The starting design is an antibody Fv for which modelling finds no reliable placement on its target, the SCAN box domain of bovine SCAN domain-containing protein 1. All structures and binding effects described here are computed predictions, not experimental measurements.

Target sequence: RQRFRQFRYQDAAGPREAFRQLRELSRQWLRPDIRTKEQIVEMLVQEQLLAILPEAARARRLRRRTDVRITG

Starting design: VH: QITLKESGPTLVKPTQTLTLTCTVSGFVLEIYDIHWIRQPPGKALEWLGVIFWDENKNYNAAFMSRLTITKDNSKNQVVLTMNNMDPVDTATYYCARDDPVTGDFEYWGQGTLVTVSS VL: DIQMTQSPSSLSASVGDRVTITCKASQDIYDYLAWYQQKPGKAPKLLIYDASNRYTGVPDRFSGSGYGTDFTFTISSLQPEDIATYFCQQQYDGQITFGQGTKLEIK

Modelled complex:
């Protein structure tokens, strides 16, 4: 998940290498070998939800963790 | 068909370690936070702790020296370990999944009563 | 830790009555408060989240209000199936706490 999200084109030696690395990272993250289609969809929905949450809702979620820093 | 189910011993002797397993189904454990909450007979609910989706943990400060929560995503299991059990720890133990947005306890297991006595 | 104090600790009312339960937080928790119903031998059931929002499938007779430190849970017309213990819960911070509960009985 983190490695897939953090992948940058400049980390690869061209488009073919970028595609190969993204394919491998997505398989490591989503694990289609052990998960159903519905489970993978749920994972993608959660990823998008966290990306679009309002700042207040994100801050609320972060306050529940003991080491979380609140950002504006 | 989201379910959580607590399993483990129902009778534990003082000073022993309690191990409870929460087995989940109907959702992807890897992306949800799972809590343990207990309720002594006739008393208020007590939150024990949470294991977050990324396996970071937060424990109730009153219990943190005795608690460990772990999970195995491949087995759909979350495990509570509580050391040095005492008769006052007699309670029904629940696992619960929180709502990803609000953090409210949307789904609960049925609970398991653990009795601590000689 | 944030303490949650419920009033009353027990309540007896007739079918059709309006029932009100209060919960006070020891510090400002904004609207980060939930209400749960628990029937004997069962796990709690979420009724109200964020102080005033009904959870999916919860009947209209259940409502909540409040902000800051003072919160109210109301059953507008008590039904026989509403016999239960009701709990408030704060989730403003990472040390989650519950009210002691209010046991509701029918006269």
């Amino acid at each position: 998940r983190q490695r897939f999200r953090q992948f940058r084109y400049q980390d690869a030696a061209g488009p073919r290498e970028a595609f190969r690395q993204l394919r491998e990272l997505s398989r490591q993250w989503l694990r289609p070998d052990i998960r159903t289609k519905e489970q993978i969809v749920e994972m993608l929905v959660q990823e998008q939800l966290l990306a679009i949450l309002p700042e207040a809702a994100r801050a609320r979620r972060l306050r529940r963790r003991t080491d979380v820093r609140i950002t504006g | 068909q989201i379910t959580l189910k607590e399993s483990g011993p129902t009778l534990v002797k003082p000073t022993q370690t309690l191990t409870l397993t929460c087995t989940v189904s109907g959702f992807v454990l890897e992306i949800y936070d799972i809590h343990w909450i207990r309720q002594p007979p006739g008393k208020a609910l007590e939150w024990l702790g949470v294991i977050f989706w990324d396996e970071n943990k937060n424990y109730n400060a009153a219990f943190m020296s005795r608690l460990t929560i772990t999970k195995d995503n491949s087995k759909n299991q979350v495990v509570l370990t509580m050391n040095n059990m005492d008769p006052v720890d007699t309670a029904t133990y629940y696992c619960a999944r929180d709502d990803p947005v609000t953090g409210d306890f949307e789904y609960w297991g049925q609970g398991t009563l653990v009795t601590v006595s000689s | 830790d944030i303490q949650m104090t419920q009033s009353p600790s027990s309540l007896s009312a007739s079918v059709g009555d309006r029932v009100t339960i209060t919960c006070k937080a020891s510090q400002d928790i904004y609207d980060y408060l939930a209400w749960y119903q628990q029937k004997p031998g069962k796990a709690p059931k979420l009724l109200i989240y964020d102080a005033s929002n009904r959870y999916t499938g919860v009947p209209d007779r259940f409502s909540g209000s409040g902000y800051g430190t003072d919160f109210t849970f109301t059953i507008s017309s008590l039904q026989p199936e509403d016999i239960a213990t009701y709990f408030c819960q704060q989730q403003y911070d990472g040390q989650i706490t519950f009210g002691q509960g209010t046991k509701l009985e029918i006269k």

Residues are numbered sequentially along each chain, not by an antibody numbering scheme. Each trial edits the best design so far and is compared with it.

Trial 1 combines heavy-chain Y32R and light-chain Y32D, and the design ranks about the same. The edits replace a tyrosine in each chain's first CDR with a charged residue. The antibody's placement remains uncertain, so there are no dependable contacts to interpret, and the starting design stays.

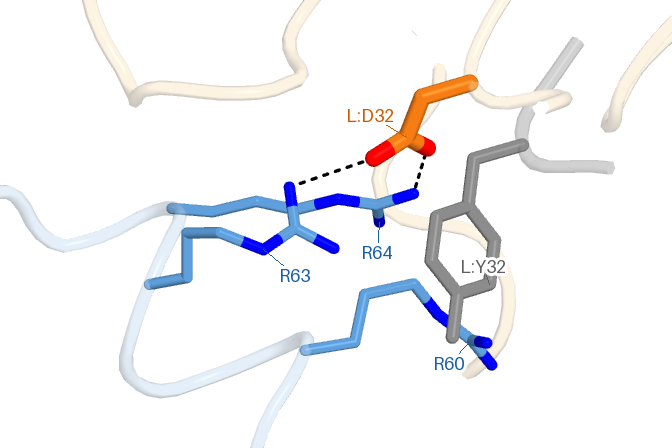
Light-chain Y32D is shown with target R60, R63 and R64, with the old side chain in gray, the new one in orange and target residues in blue. These views use one predicted model apiece and draw its polar contacts as dashes; the text goes by what most predictions agree on, which may be fewer bonds.

In trial 2, heavy-chain N56E leaves predicted binding essentially unchanged. Exchanging a neutral amide for a longer, acidic side chain at this CDR-H2 position does not settle the antibody on the target. The edit is dropped.

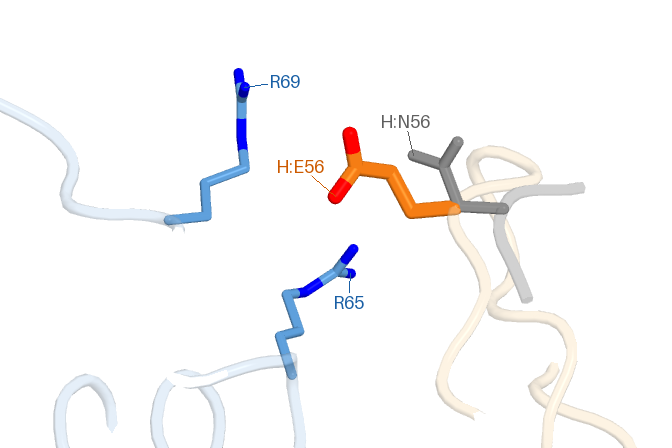
Heavy-chain N56E is shown with target R65 and R69.

Trial 3 pairs heavy-chain F52D with W53E, and computed binding goes up. With two CDR-H2 aromatics replaced by acids, the antibody takes a defined position. Heavy-chain D52 lies against target R65 and forms a salt bridge with it, while heavy-chain E53 pairs with target R1 and R61. Charge complementarity with these arginines is a plausible cause, although this trial cannot separate the edits. Both are carried forward.

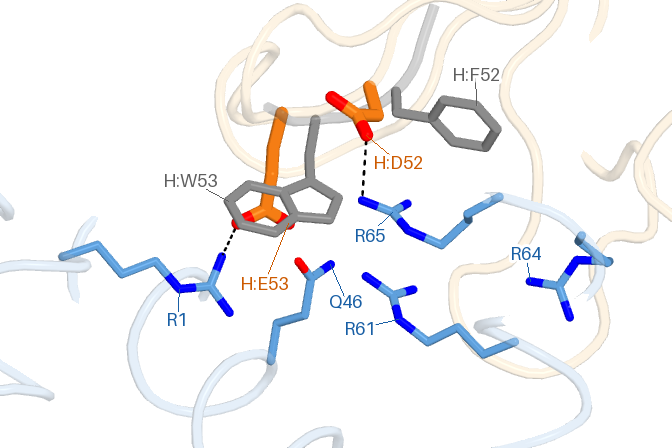
Heavy-chain F52D and W53E are shown with target R1, Q46, R61, R64 and R65.

Trial 4 makes heavy-chain Y32R, E53D and P100V, which together are predicted to improve binding. In CDR-H1, the tyrosine's hydrogen bond to target E42 gives way to one from arginine to target Q46. The shorter acid at 53 keeps its salt bridge to target R1 and exchanges R61 for R65. In CDR-H3, valine preserves proline's backbone hydrogen bonds to target R61 and R64, but not its packing against Q46. Nearby, heavy-chain I31 gains a backbone hydrogen bond to target Q46, and heavy-chain V101 loses contact with target L49. No single edit can be credited, and all three are kept.

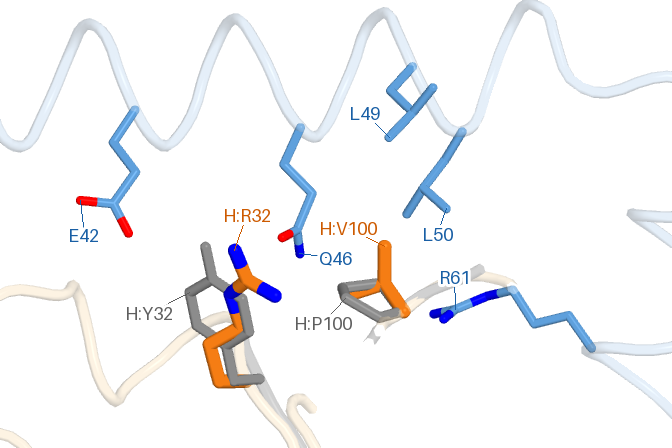
Heavy-chain P100V and Y32R are shown with target E42, Q46, L49, L50 and R61.

Trial 5 restores the original phenylalanine with heavy-chain D52F and ranks slightly better. The salt bridge to target R65 disappears, but the ring still rests against that arginine. Aromatic faces pair well with arginine side chains, and the neighboring heavy-chain D53 may already supply enough negative charge. The edit is kept, and it suggests that the gain in trial 3 owes more to position 53.

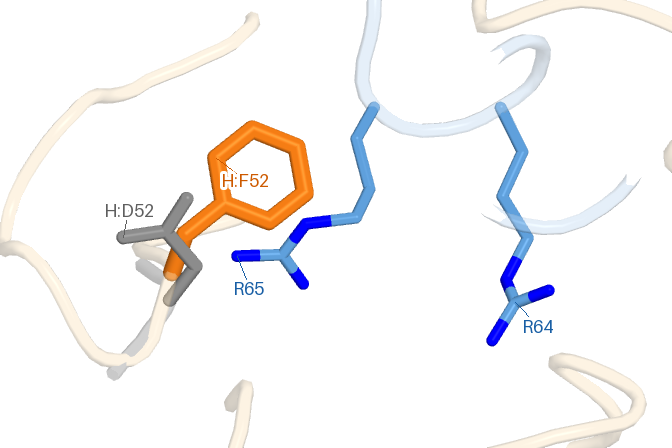
Heavy-chain D52F is shown with target R64 and R65.

With heavy-chain F105L in trial 6, predicted affinity is slightly higher. Neither the ring nor the smaller leucine makes a lasting target contact from this CDR-H3 position, so the contacts do not explain the gain. The edit joins the best design so far.

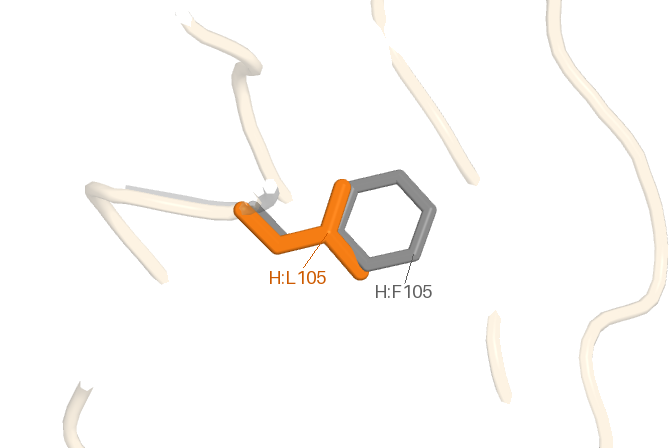
Heavy-chain F105L is shown with no target residue close enough to be drawn.

Trial 7 introduces heavy-chain F52L and V100P, and computed binding holds about level. Leucine takes over the ring's packing against target R65. Proline, like valine in the best design so far, touches target Q46 and makes backbone hydrogen bonds to R61 and R64. Elsewhere, heavy-chain R32 gains a salt bridge to target E42, and light-chain D93 and Q95 reach target V68. The replacements seem to do much the same work as the residues they displace, and neither is adopted.

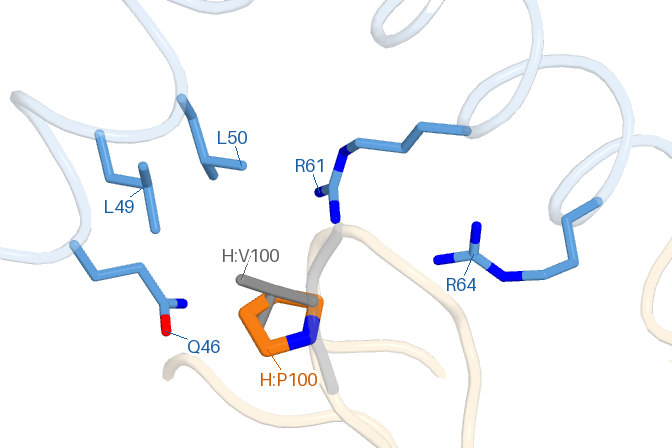
Heavy-chain V100P is shown with target Q46, L49, L50, R61 and R64.

In trial 8, heavy-chain T102S is computed to be roughly neutral. With one methyl group removed, this CDR-H3 residue shifts its backbone hydrogen bond from target R60 to R64. Heavy-chain V100 loses its own bond to target R64 but gains contact with L50, while light-chain D31 pairs with target R60 and light-chain Y32 meets target R63. The gains and losses may cancel, and threonine stays.

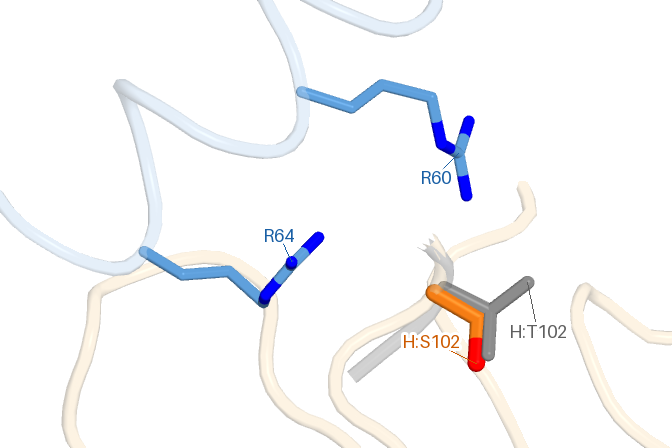
Heavy-chain T102S is shown with target R60 and R64.

Trial 9 combines heavy-chain R32K, N58S and V100L, and the design ranks worse. Lysine retains the hydrogen bond to target Q46, and serine bonds to target D67, which asparagine only grazes. Leucine keeps valine's backbone bonds and extends its packing to target L49 and L50. Other contacts appear, including a salt bridge from light-chain D1 to target R69, but heavy-chain V28 loses target M43 and heavy-chain V101 loses target L49. The larger leucine may disturb existing hydrophobic packing, though any of the edits could be responsible. All are discarded.

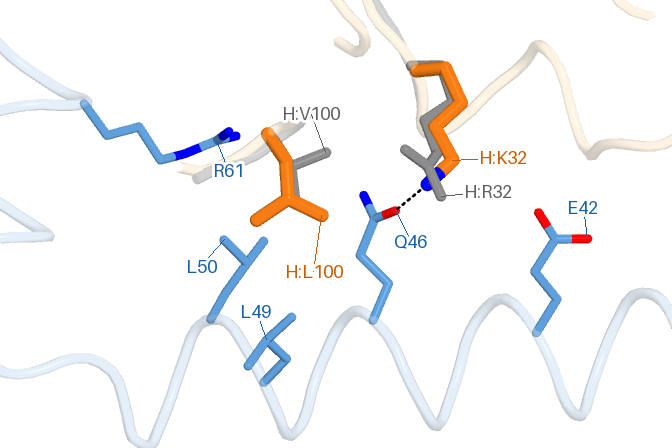
Heavy-chain V100L and R32K are shown with target E42, Q46, L49, L50 and R61.

Heavy-chain I31S, in trial 10, is predicted to impair binding. Isoleucine in CDR-H1 lies across target E42, M43 and Q46, whereas serine keeps only the backbone hydrogen bond to Q46. Heavy-chain V28 also loses its hold on target E42, and heavy-chain R32 its bond to target Q46. Some new packing forms elsewhere, but light-chain D93 approaches the like charge of target D67. Serine is probably too small and polar to cover this helical surface, so isoleucine stays.

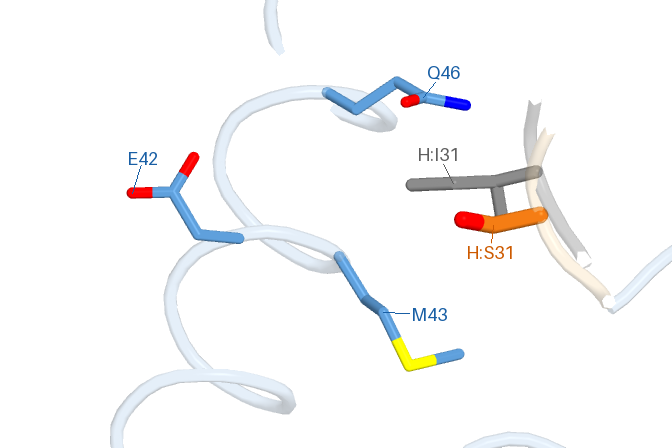
Heavy-chain I31S is shown with target E42, M43 and Q46.

Trial 11 makes heavy-chain V28R and V100F, and computed binding goes down sharply. Valine at 28 nestles against target Q39, E42 and M43, with a backbone hydrogen bond to E42. Arginine keeps only the Q39 contact and brings a positive charge near target R35. Phenylalanine at 100 spreads over target Q46, L49, L50 and R61 but loses the backbone bond to R64. Despite added contacts elsewhere, heavy-chain I31 comes away from target E42 and Q46. Repulsion, extra bulk or both may unseat CDR-H1, and neither edit is kept.

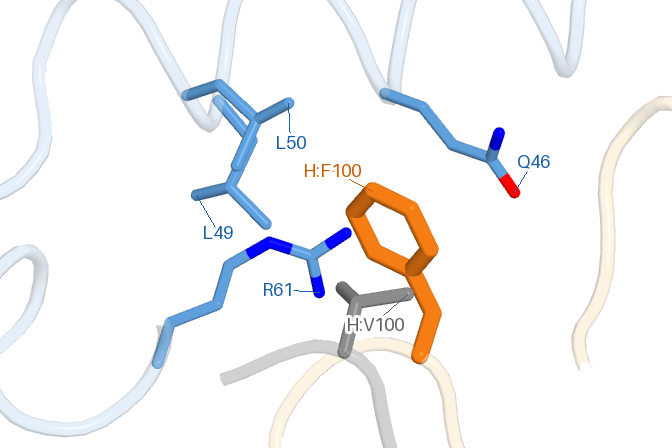
Heavy-chain V100F is shown with target Q46, L49, L50 and R61.

For heavy-chain F27R and V28K in trial 12, predicted affinity is far lower. Beforehand, the phenylalanine merely brushes target E42 and the valine sits against target Q39, E42 and M43. Afterward, the antibody has no reliable placement at all. Both trials with a long, positive side chain at 28 thus fare badly, which suggests a preference for a compact hydrophobic residue, although neither isolates that edit. The pair is rejected.

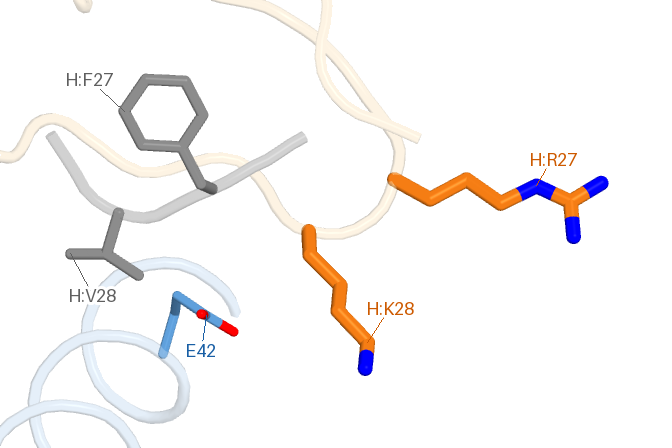
Heavy-chain V28K and F27R are shown with target E42, with the old binder laid onto the new pose.

In trial 13, the combination of heavy-chain R32H and T102Y is computed to be unfavorable. Histidine hydrogen-bonds to target E42 in place of arginine's bond to Q46, and the backbone bond from 102 moves from target R60 to R64. The light chain gains contacts with target R60, R63 and I70, but heavy-chain I31 loses its packing against target E42. Histidine's shorter reach or tyrosine's bulk could be the cause, and both edits are dropped.

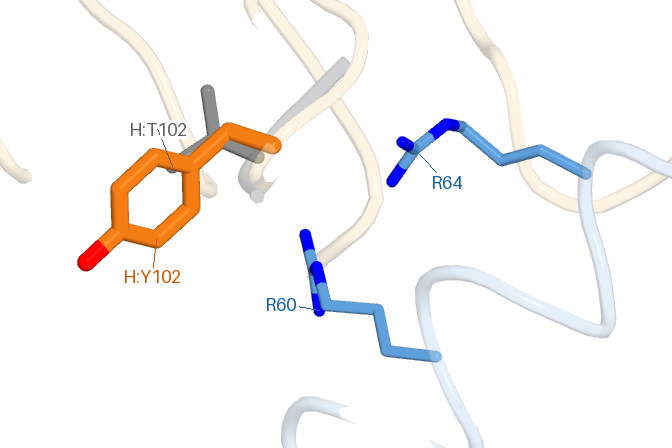
Heavy-chain T102Y is shown with target R60 and R64.

Trial 14 makes heavy-chain D99N, and computed binding goes up slightly. This CDR-H3 residue has only glancing contact with target R64 in either form, but heavy-chain R32 now gains a salt bridge to target E42. Removing a negative charge may leave that arginine freer to pair with the target. The edit is carried forward.

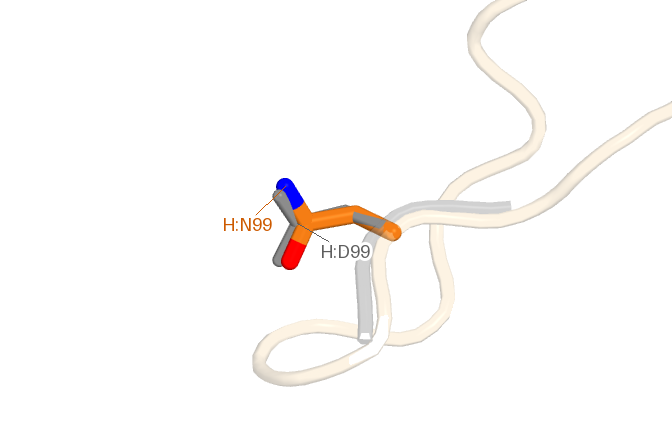
Heavy-chain D99N is shown with no target residue near enough to be drawn.

In trial 15, heavy-chain F27Y ranks worse. Phenylalanine skims target E42, and tyrosine, with its added hydroxyl, skims both Q39 and E42. Such faint contacts do not account for the loss. Phenylalanine is retained.

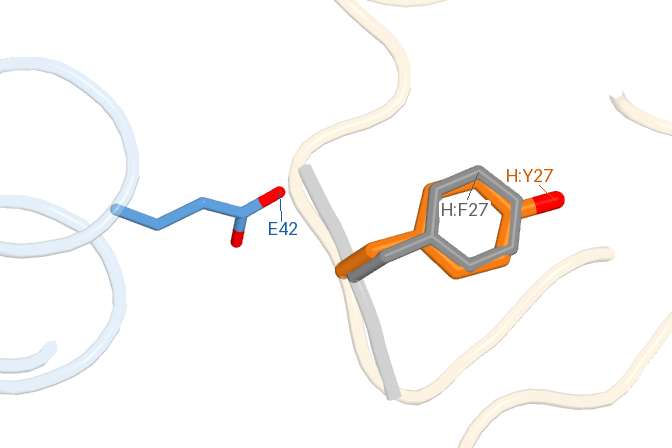
Heavy-chain F27Y is shown with target E42.

Trial 16 makes heavy-chain V100P alone, and predicted affinity is about the same. Proline gives up valine's contact with target L50 but keeps the packing against Q46 and the backbone hydrogen bonds to R61 and R64. Proline has no backbone NH, yet its carbonyl can still accept hydrogen bonds from arginine, which may explain the tolerance. Valine stays.

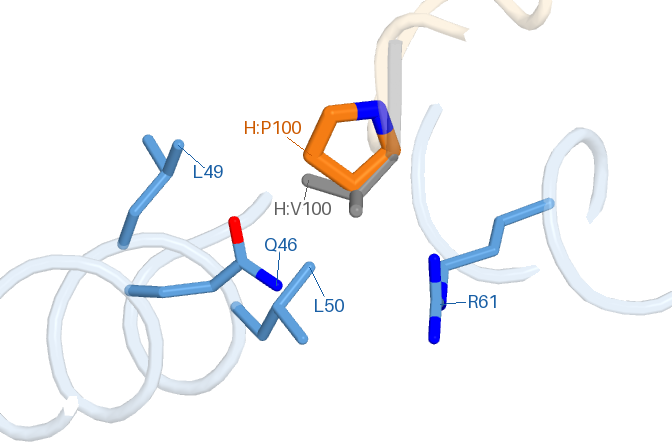
Heavy-chain V100P is shown with target Q46, L49, L50 and R61.

Trial 17 pairs heavy-chain R32H with F52Y and is predicted to impair binding. Arginine's salt bridge to target E42 and hydrogen bond to Q46 are replaced by a histidine hydrogen bond to E42. Tyrosine stays against target R65, reaches V68 and bonds to the backbone of R64, while other CDR-H2 residues gain contacts with target R61, I70 and T71. Histidine is shorter than arginine and mostly neutral, and its presence here and in trial 13 makes it the likelier cause, though it is never tested alone. Neither edit is kept.

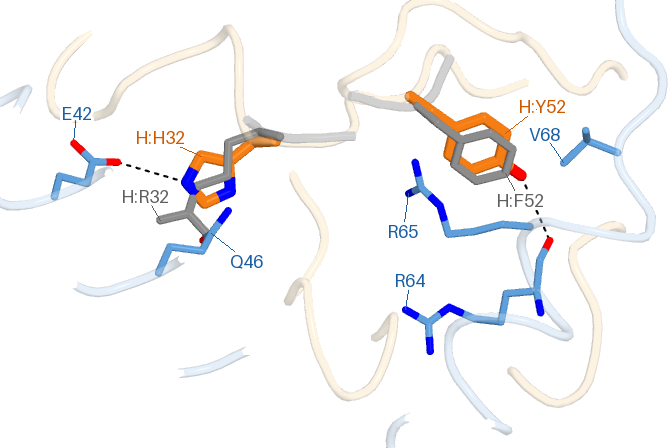
Heavy-chain F52Y and R32H are shown with target E42, Q46, R64, R65 and V68.

The best design overall comes from trial 14 and differs from the start by heavy-chain Y32R, W53D, D99N, P100V and F105L. It ranks far better than the starting design, and its interface is predicted with moderate confidence.

Final design: VH: QITLKESGPTLVKPTQTLTLTCTVSGFVLEIRDIHWIRQPPGKALEWLGVIFDDENKNYNAAFMSRLTITKDNSKNQVVLTMNNMDPVDTATYYCARDNVVTGDLEYWGQGTLVTVSS VL: DIQMTQSPSSLSASVGDRVTITCKASQDIYDYLAWYQQKPGKAPKLLIYDASNRYTGVPDRFSGSGYGTDFTFTISSLQPEDIATYFCQQQYDGQITFGQGTKLEIK

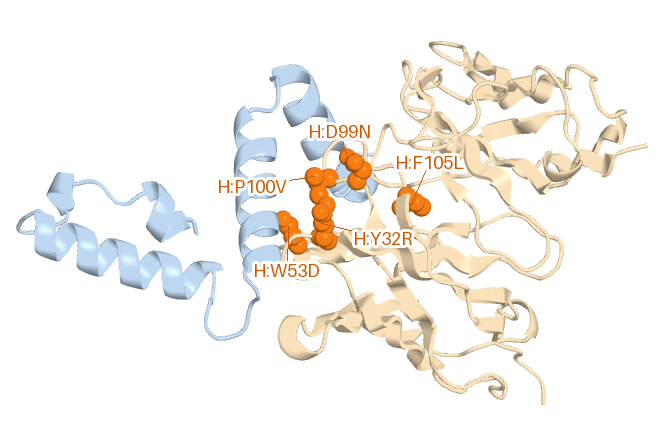
The whole final complex is shown with the target in pale blue, the binder in pale orange and the side chains that differ from the start as orange spheres.

Against this target, the predictions favor compact hydrophobic packing on the helical face from Q39 to L53. Heavy-chain V28 and I31 cover target Q39, E42, M43 and Q46 between them, and heavy-chain R32 supplies the length and charge to engage both target E42 and Q46. Heavy-chain V100 and V101 meet target L49, L50 and L53, while the backbone from heavy-chain 100 to 102 bonds to target R60, R61 and R64. Valine and proline serve about equally at 100.

Around the target's arginines, the predictions favor a mixture of acids and packing surfaces. Heavy-chain D33 and D53 pair with target R65, while heavy-chain 52 does slightly better as phenylalanine than as another acid. Heavy-chain E30 pairs with target R35, light-chain D50 and Y32 meet target R60, and light-chain Y92 meets target R63, although no trial isolates these contacts. Heavy-chain N99 and L105 bring small, apparently indirect gains.

The predictions disfavor heavy-chain serine at 31 and tyrosine at 27. With less certainty, because these edits come in combinations, they also disfavor positive side chains at heavy-chain 28, histidine or lysine at 32, and leucine or phenylalanine at 100. Designs that add contacts elsewhere while loosening the packing of CDR-H1 repeatedly rank worse.